# Side-chain preferences of an antibody Fv against a TACK-group transcription elongation factor

Target, a transcription elongation factor from the TACK group: MGRRRRKKEYRPPPRKLPKIYSCPNCGAQTVVVTINKKEVTAIVKCGTCGIEWRTTLKPYEEKIDVYNRFVDVFMSGELTT

Starting Fv: VH: EVQLVESGGGLVQPGGSLRLSCAASGFAFRVFAIHWVRQAPGKGLEWVGWITNRNGKTDYADSVKGRFTISADTSKNTAYLQMNSLRAEDTAVYYCARPFFYLDYWGQGTLVTVSS VL: DIQMTQSPSSLSASVGDRVTITCRASQDIDDSLAWYQQKPGKAPKLLIYSADDLESGVPSRFSGSGSGTDFTLTISSLQPEDFATYYCQQNYNGLKTFGQGTKVEIK

In silico complex, binder last:
Amino acid sequence: MGRRRRKKEYRPPPRKLPKIYSCPNCGAQTVVVTINKKEVTAIVKCGTCGIEWRTTLKPYEEKIDVYNRFVDVFMSGELTT
Amino acid sequence: EVQLVESGGGLVQPGGSLRLSCAASGFAFRVFAIHWVRQAPGKGLEWVGWITNRNGKTDYADSVKGRFTISADTSKNTAYLQMNSLRAEDTAVYYCARPFFYLDYWGQGTLVTVSS
Amino acid sequence: DIQMTQSPSSLSASVGDRVTITCRASQDIDDSLAWYQQKPGKAPKLLIYSADDLESGVPSRFSGSGSGTDFTLTISSLQPEDFATYYCQQNYNGLKTFGQGTKVEIK
Repeated sequence: MGRRRRKKEYRPPPRKLPKIYSCPNCGAQTVVVTINKKEVTAIVKCGTCGIEWRTTLKPYEEKIDVYNRFVDVFMSGELTT
Repeated sequence: EVQLVESGGGLVQPGGSLRLSCAASGFAFRVFAIHWVRQAPGKGLEWVGWITNRNGKTDYADSVKGRFTISADTSKNTAYLQMNSLRAEDTAVYYCARPFFYLDYWGQGTLVTVSS
Repeated sequence: DIQMTQSPSSLSASVGDRVTITCRASQDIDDSLAWYQQKPGKAPKLLIYSADDLESGVPSRFSGSGSGTDFTLTISSLQPEDFATYYCQQNYNGLKTFGQGTKVEIK
């Protein structure tokens, strides 16, 4: 009775699907995060109420990390263009 | 502390007009949307509409579309509900509320009575 | 449009009873559902968000469950202060649709 160690396995790239998040402002699941790695920027936009945030990326950020910063910035009221 | 205070309710005749105010404090008014929700006496909650103060975009329930207009003055931290062509079925307590994914803060409401 | 149907429309229960209220959506709304409590003459108060997450300051006797189309609010041991009307609200396509409400009366 013991846990088996799992070896690290090659993971094929997942099929890319748009990731859509909930909006803190209108509630709808219509928030899309768009990352531009060349410009080191991201845009977060709600497709329903139109709230939008533009930011520079931090190191190693994925879409969920940018979204979580957006929610924090929204709550604090520091949501700048 | 987050506060929302409605005012401007009262008695009005059918076909009349009334403007409600929602004075907000304790949060970033120019960022957050303001929602209006009403409740007819002895009835359930009915969403009326919202304004997102950042860009001024609005949306309305079908029951009020074309008769009600939501606006805001960010210099006064105040949202408004302009109600025109009022009907008896518009009689209700009107609440304003702040969203954070869900409506987490509500005012205490203001009563509008539409009666001859 | 997404419709929300609550049941029962009213119930009577004794202090200490387990109370269950249901809410059904006309389509799959994932976990995009909140529960509100409203006492007479007062504004609604958020209890549960995202179907099963308890809002800060809400007593642990309140719980939510469900996903998809069927959702439940449970009060594990009814207290006198729980006399109120309870509403669900979906936010799948925005904070627009409330259930019709369930009135809980204390015997």

The site combines a target loop (Ser22 to Gln29), a neighbouring turn around Cys49, and a helix presenting Val71, Phe74 and Met75, followed by Gly77 and Leu79. Numbering is sequential along each chain, and binder residues are marked VH or VL. All structures and binding effects are model predictions, so experiments might show otherwise. Each design is built on, and compared with, the best so far, called the incumbent.

## The heavy-chain loops

Design 1 combines VH Asn55Trp and VH Phe100Ile. The asparagine hydrogen-bonds to the backbone of target Cys49, and the phenylalanine lies against Pro24, Val71, Phe74 and Met75. The pair is predicted to render the binder much less sticky. No reliable pose emerges; either a lost hydrogen bond or a lost ring could be responsible.

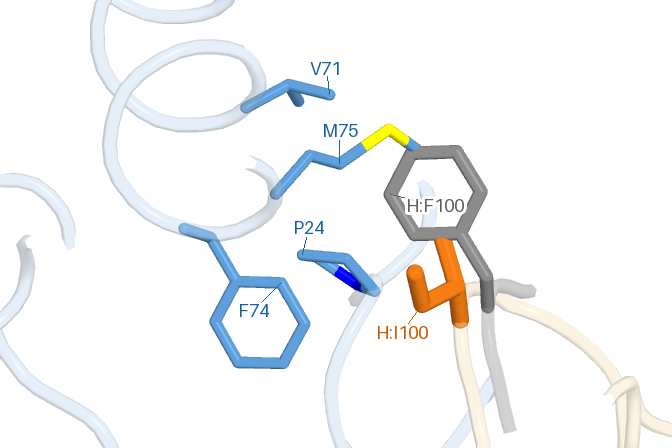
VH Phe100Ile beside target Pro24, Val71, Phe74 and Met75, with the old side chain gray, the new one orange and the target blue. Dashes in these pictures mark polar contacts in a single prediction; some don't hold up in repeat predictions, and the text doesn't count them.

Design 2 pairs VH Phe32Tyr, at a contact with target Phe74 and Met75, with VH Lys57Phe, where lysine bonds to the Thr48 backbone and touches Cys49. With these mutations, binding is expected to fall sharply. The binder's placement becomes uncertain, perhaps because a hydroxyl meets a nonpolar patch or because phenylalanine cannot supply lysine's hydrogen bond.

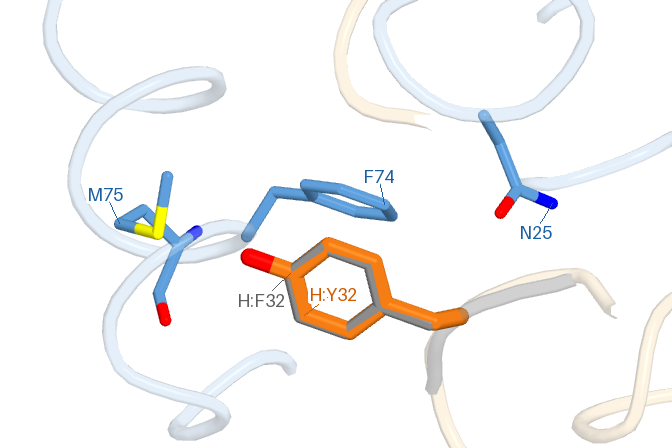
VH Phe32Tyr, laid onto the earlier pose, near target Asn25, Phe74 and Met75.

Design 3 repeats VH Phe32Tyr with VH Phe101Lys and VL Leu95Pro. VH Phe101 covers target Ser22, Cys23, Pro24 and Val71, VL Leu95 touches Cys26 and Gly27, and they form main-chain hydrogen bonds with Pro24 and Cys26, respectively. The predicted effect is to weaken binding greatly. The complex is unresolved, though charge on a nonpolar surface and proline's missing amide hydrogen are plausible liabilities.

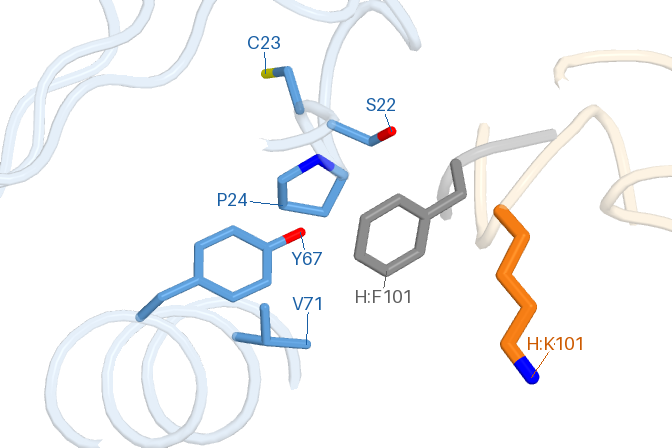
VH Phe101Lys, laid onto the earlier pose, near target Ser22, Cys23, Pro24 and Val71.

Design 4 makes only VH Pro99Tyr, where proline rests on target Asn25. In simulations, the variant is predicted to bind less favorably than the incumbent. No pose is trustworthy, but a rigid, bulky ring may fit poorly so close to the target loop.

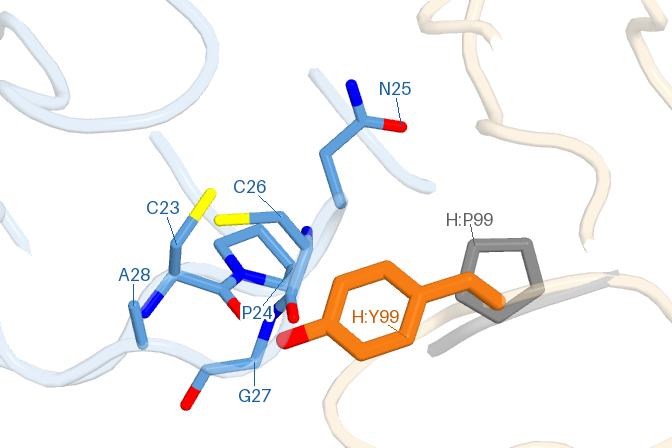
VH Pro99Tyr, laid onto the earlier pose, beside target residues Cys23 to Ala28.

Design 5 joins VH Thr52Ser, where threonine bonds to target Asn25 and touches Cys49, with VH Phe101Asn over the Pro24 patch. As a binder, it is predicted to be far inferior to the incumbent. It has no dependable pose. Serine retains a hydroxyl, so losing the ring seems the likelier cause.

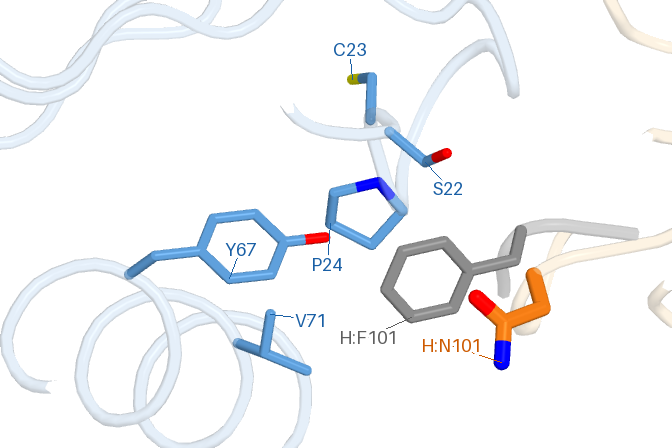
VH Phe101Asn, laid onto the earlier pose, near target Ser22, Cys23, Pro24 and Val71.

Design 6 alters both rings flanking target Pro24, through VH Phe100Leu and VH Phe101Tyr. Modelled with the target, it seems a much weaker binder. Its orientation is unsettled, suggesting that even conservative changes can upset this patch, although the two mutations cannot be separated.

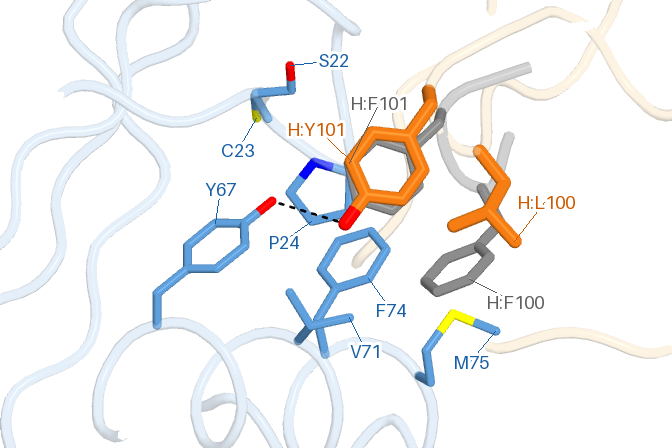
VH Phe101Tyr and Phe100Leu near target Pro24, Val71, Phe74 and Met75.

## CDR-H2, CDR-L3 and the centre of the site

Design 7 introduces VH Arg54Gln, where arginine touches target Leu79 and bonds to its backbone. The mutation is predicted to make the binder stickier, and this design becomes the incumbent. Glutamine instead lies on Ile51 and bonds to the Glu52 backbone, while VH Asn55 gains a bond to the Gly50 backbone. The shorter, neutral side chain apparently suits the strand beyond Cys49.

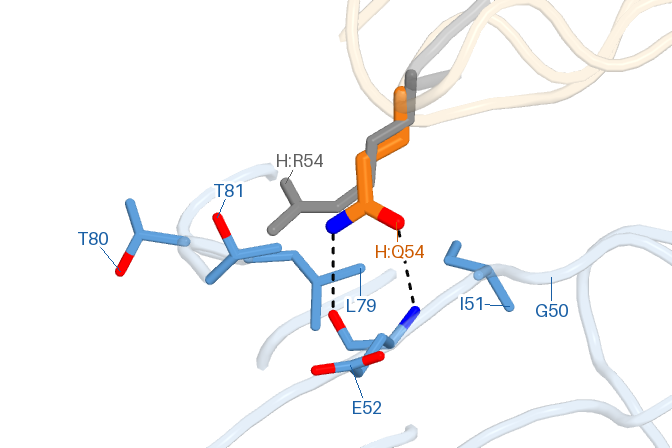
VH Arg54Gln among target Gly50, Ile51, Glu52 and Leu79.

Design 8 combines VL Asn91Asp, where asparagine bonds to the backbone of target Gly27, with VL Asn93Gly, which alters a glancing contact with Ala28. Binding is then expected to drop steeply. Aspartate still touches Gly27 but lacks a hydrogen-bond donor, and the main-chain bonds from VL Tyr92 to Gln29 and VL Leu95 to Cys26 also vanish. VH Phe101 gains Arg6, but CDR-L3 seems to have loosened, possibly aided by glycine's flexibility.

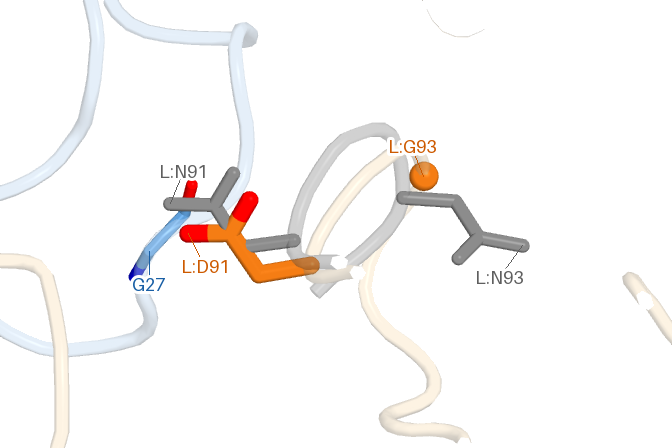
VL Asn91Asp and Asn93Gly near target Gly27, with the old binder laid onto the new pose.

Design 9 carries VH Phe32Tyr, VH Phe101Gln and VL Leu95Val, at contacts with the target helix, Pro24 and Cys26, respectively. Their computed effect is a severe weakening of binding. No clear pose results; reduced nonpolar coverage is a reasonable, unisolated explanation.

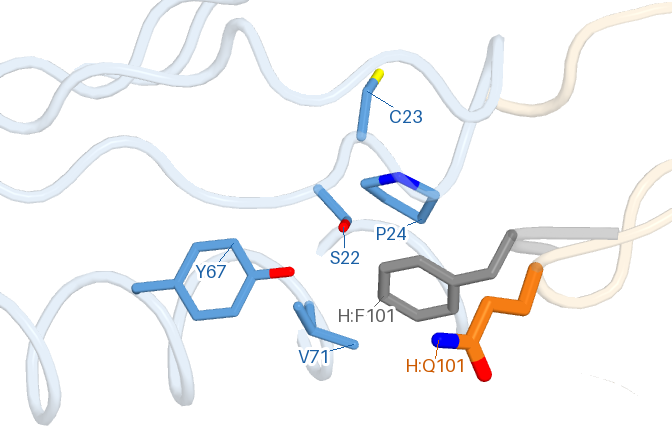
VH Phe101Gln, laid onto the earlier pose, near target Ser22, Cys23, Pro24 and Val71.

Design 10 makes VH Ala28Ile, Pro99Met and Phe100Tyr, whose original residues touch target Gly77, Asn25 and the Pro24–helix patch, respectively. The simulated variant is predicted to bind more favorably than the incumbent, and all three mutations are kept. The pose shifts: methionine reaches Cys26, tyrosine retains the patch and adds Gly2, and isoleucine merely brushes Met75 and Ser76. VH Arg30 gains Gly77, VH Trp50 gains Cys26 and VH Gln54 gains Phe74, while VH Val31 leaves Gly77 and Leu79 and VH Ala33 loses its bond to Asn25. Flexible methionine may fit where tyrosine did not, but the credit belongs to the set.

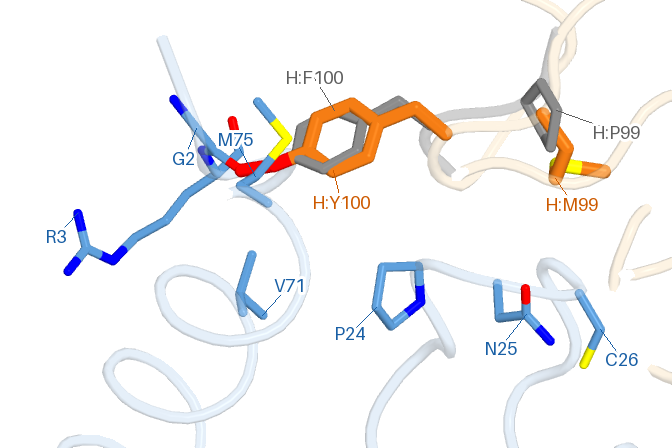
VH Phe100Tyr and Pro99Met near target Gly2, Pro24, Cys26, Val71 and Met75, with the old binder laid onto the new pose.

## The cysteine loops and the helix end

Design 11 combines VH Trp50Met, VL Asp52Ile and VL Asn93Asp. The tryptophan spans target Cys26 and Cys49, the aspartate has no lasting contact, and the asparagine grazes Ala28 and Thr48. Together, the mutations are expected to give an inferior binder. Methionine only skims Cys26, isoleucine stays unengaged and the new aspartate grazes just Ala28. Bonds from VH Thr52 to Asn25 and VL Ser32 to Gln29 disappear, as does the contact of VH Gln54 with Ile51. The broad indole may be needed to bridge the cysteines.

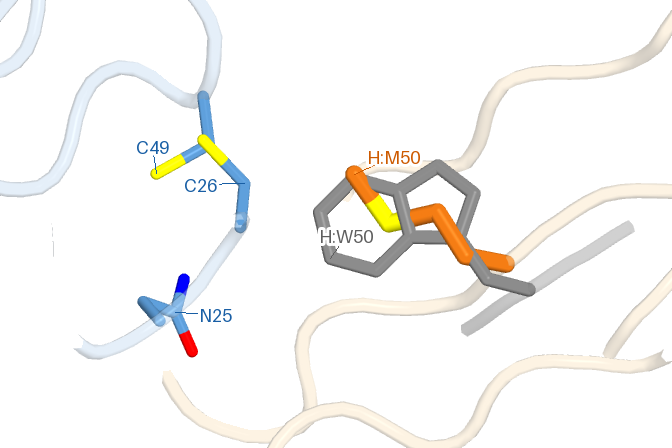
VH Trp50Met beside target Asn25, Cys26 and Cys49.

Design 12 pairs VH Val31Ile, where valine touches target Phe74, with VL Asn93Asp near Ala28 and Thr48. The modelled variant appears to be a weaker binder. Isoleucine adds Gly77, but VH Arg30 loses it. Crowding is possible, although the aspartate, shared with design 11, could also be responsible.

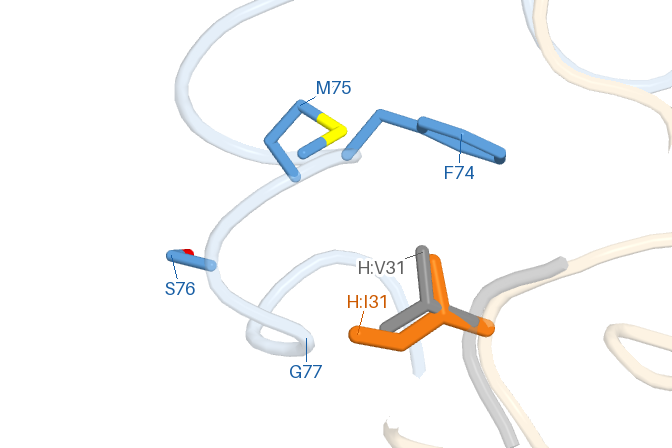
VH Val31Ile beside target Phe74, Met75, Ser76 and Gly77.

Design 13 makes VH Ile28Tyr, where isoleucine lightly meets target Met75 and Ser76. This is predicted to leave the binder far less sticky. Tyrosine settles on Ser76 and Gly77, and VH Val31 regains Gly77, but VH Arg30 loses its packing and backbone bond there, and VH Gln54 leaves Phe74. The ring probably displaces more useful interactions than it adds.

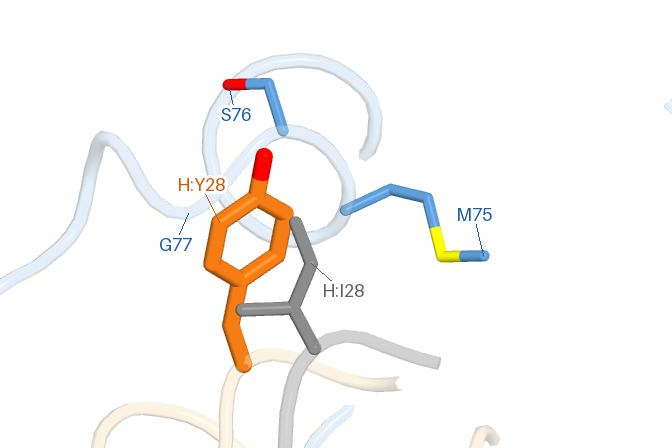
VH Ile28Tyr beside target Met75, Ser76 and Gly77.

Design 14 combines VH Phe32Leu, on target Phe74 and Met75, with VH Tyr102Pro, at a position without stable contact, and VL Asp53Asn, at one grazing Arg4. Binding is expected to decrease greatly. The complex cannot be placed reliably; poorer helix coverage or a proline-distorted CDR-H3 might explain this.

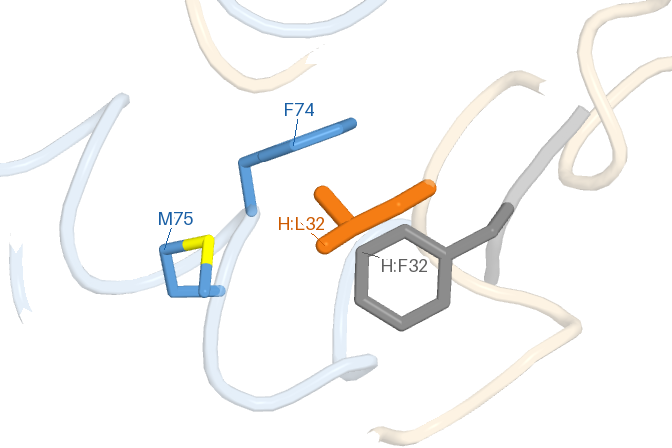
VH Phe32Leu beside target Phe74 and Met75.

Design 15 lengthens the binder's link to the target Cys49 backbone through VH Asn55Gln. The predicted effect is weaker binding. Glutamine touches Ile51 and bonds to Asn25, while VH Thr52 loses its own Asn25 bond, VH Gln54 trades Ile51 for Thr80, and VH Arg30 leaves Gly77. The extra methylene seems to put the amide in competition with its neighbours.

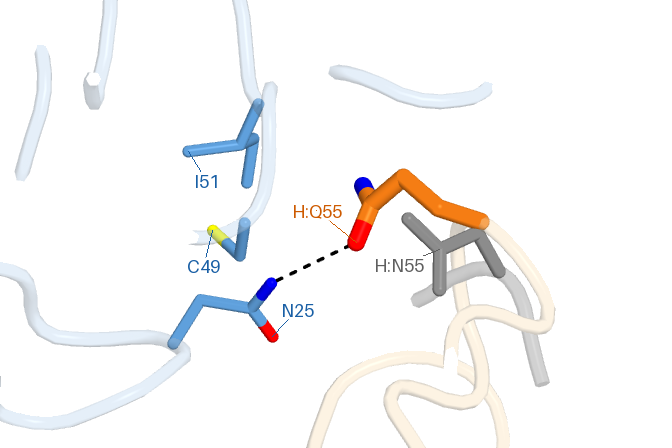
VH Asn55Gln among target Asn25, Cys49 and Ile51.

Design 16 introduces VL Lys96Phe, where lysine bonds to the backbone of target Cys26. In simulations of the complex, its computed binding is less favorable than the incumbent's. The ring hardly reaches Cys26 and cannot donate a hydrogen bond, which probably accounts for the loss.

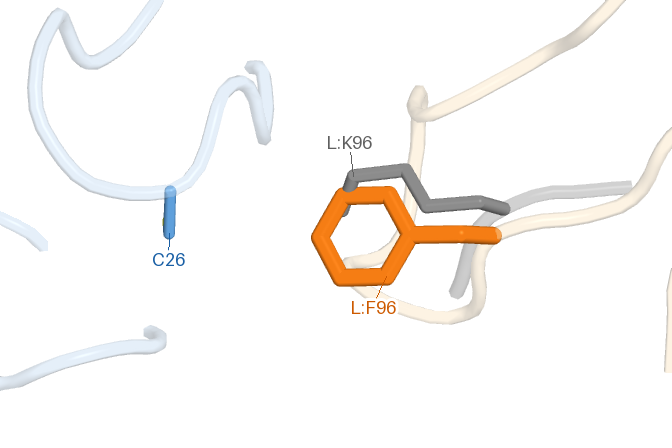
VL Lys96Phe beside target Cys26.

Design 17 revisits VH Thr52Ser, at the bond to target Asn25, alongside VL Asp31Asn, where aspartate forms a salt bridge with Arg5 and bonds to Gln29. It is predicted to be a superior binder and replaces the incumbent. Both hydrogen bonds survive, the salt bridge goes, and VH Gln54 gains Asn25. Smaller serine may make room for that contact, but the contacts do not fully explain the gain.

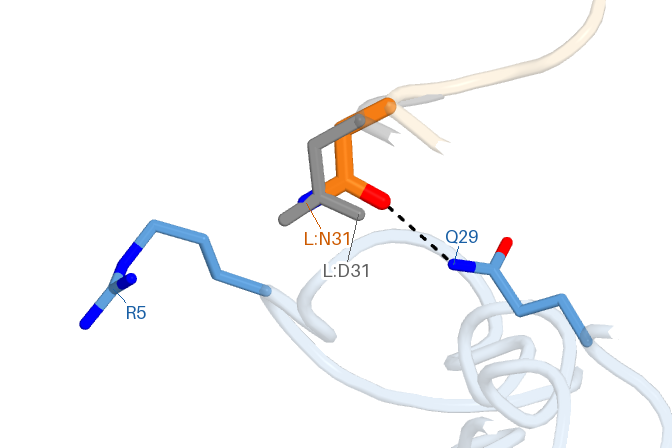
VL Asp31Asn near target Arg5 and Gln29.

## The interface as a whole

Design 17 is the best overall, with a confidently modelled interface and far better predicted binding than the start. It carries VH Ala28Ile, Thr52Ser, Arg54Gln, Pro99Met and Phe100Tyr, plus VL Asp31Asn.

Final Fv: VH: EVQLVESGGGLVQPGGSLRLSCAASGFIFRVFAIHWVRQAPGKGLEWVGWISNQNGKTDYADSVKGRFTISADTSKNTAYLQMNSLRAEDTAVYYCARMYFYLDYWGQGTLVTVSS VL: DIQMTQSPSSLSASVGDRVTITCRASQDIDNSLAWYQQKPGKAPKLLIYSADDLESGVPSRFSGSGSGTDFTLTISSLQPEDFATYYCQQNYNGLKTFGQGTKVEIK

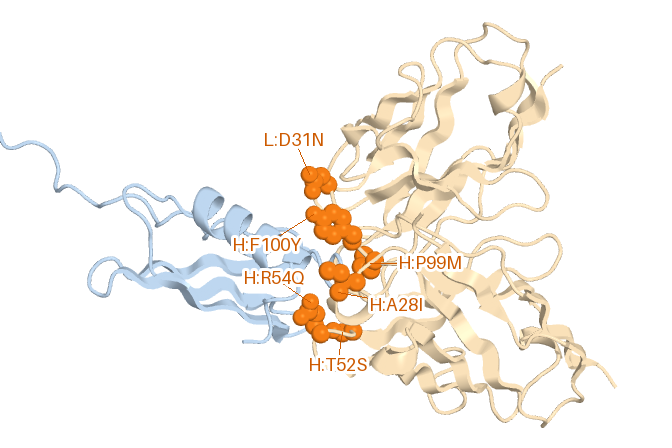
The final complex, with the target pale blue, the binder pale orange and side chains differing from the start as orange spheres.

The predictions favor aromatic coverage of target Pro24, Val71, Phe74 and Met75 by VH Phe32, Tyr100 and Phe101. Every design changing VH Phe32 or Phe101 is predicted to fare much worse, though always alongside other mutations. Over the cysteines, the favored side chains are the broad VH Trp50 and the flexible VH Met99.

Around this core, the models favor hydrogen-bond donors aimed at exposed target backbone: VH Arg30 at Gly77, VH Asn55 at Cys49, VH Lys57 at Thr48 and VL Lys96 at Cys26. Neutral polar groups suit the rest, with VH Ser52 and Gln54 near Asn25, VL Asn91 at Gly27, and VL Asn31 joining VL Asp30 and the VL Tyr92 backbone at Gln29. The predictions argue against tyrosine at VH 28 or 99, a longer amide at VH 55, a ring at VL 96 and, less certainly, aspartate at VL 91 or 93.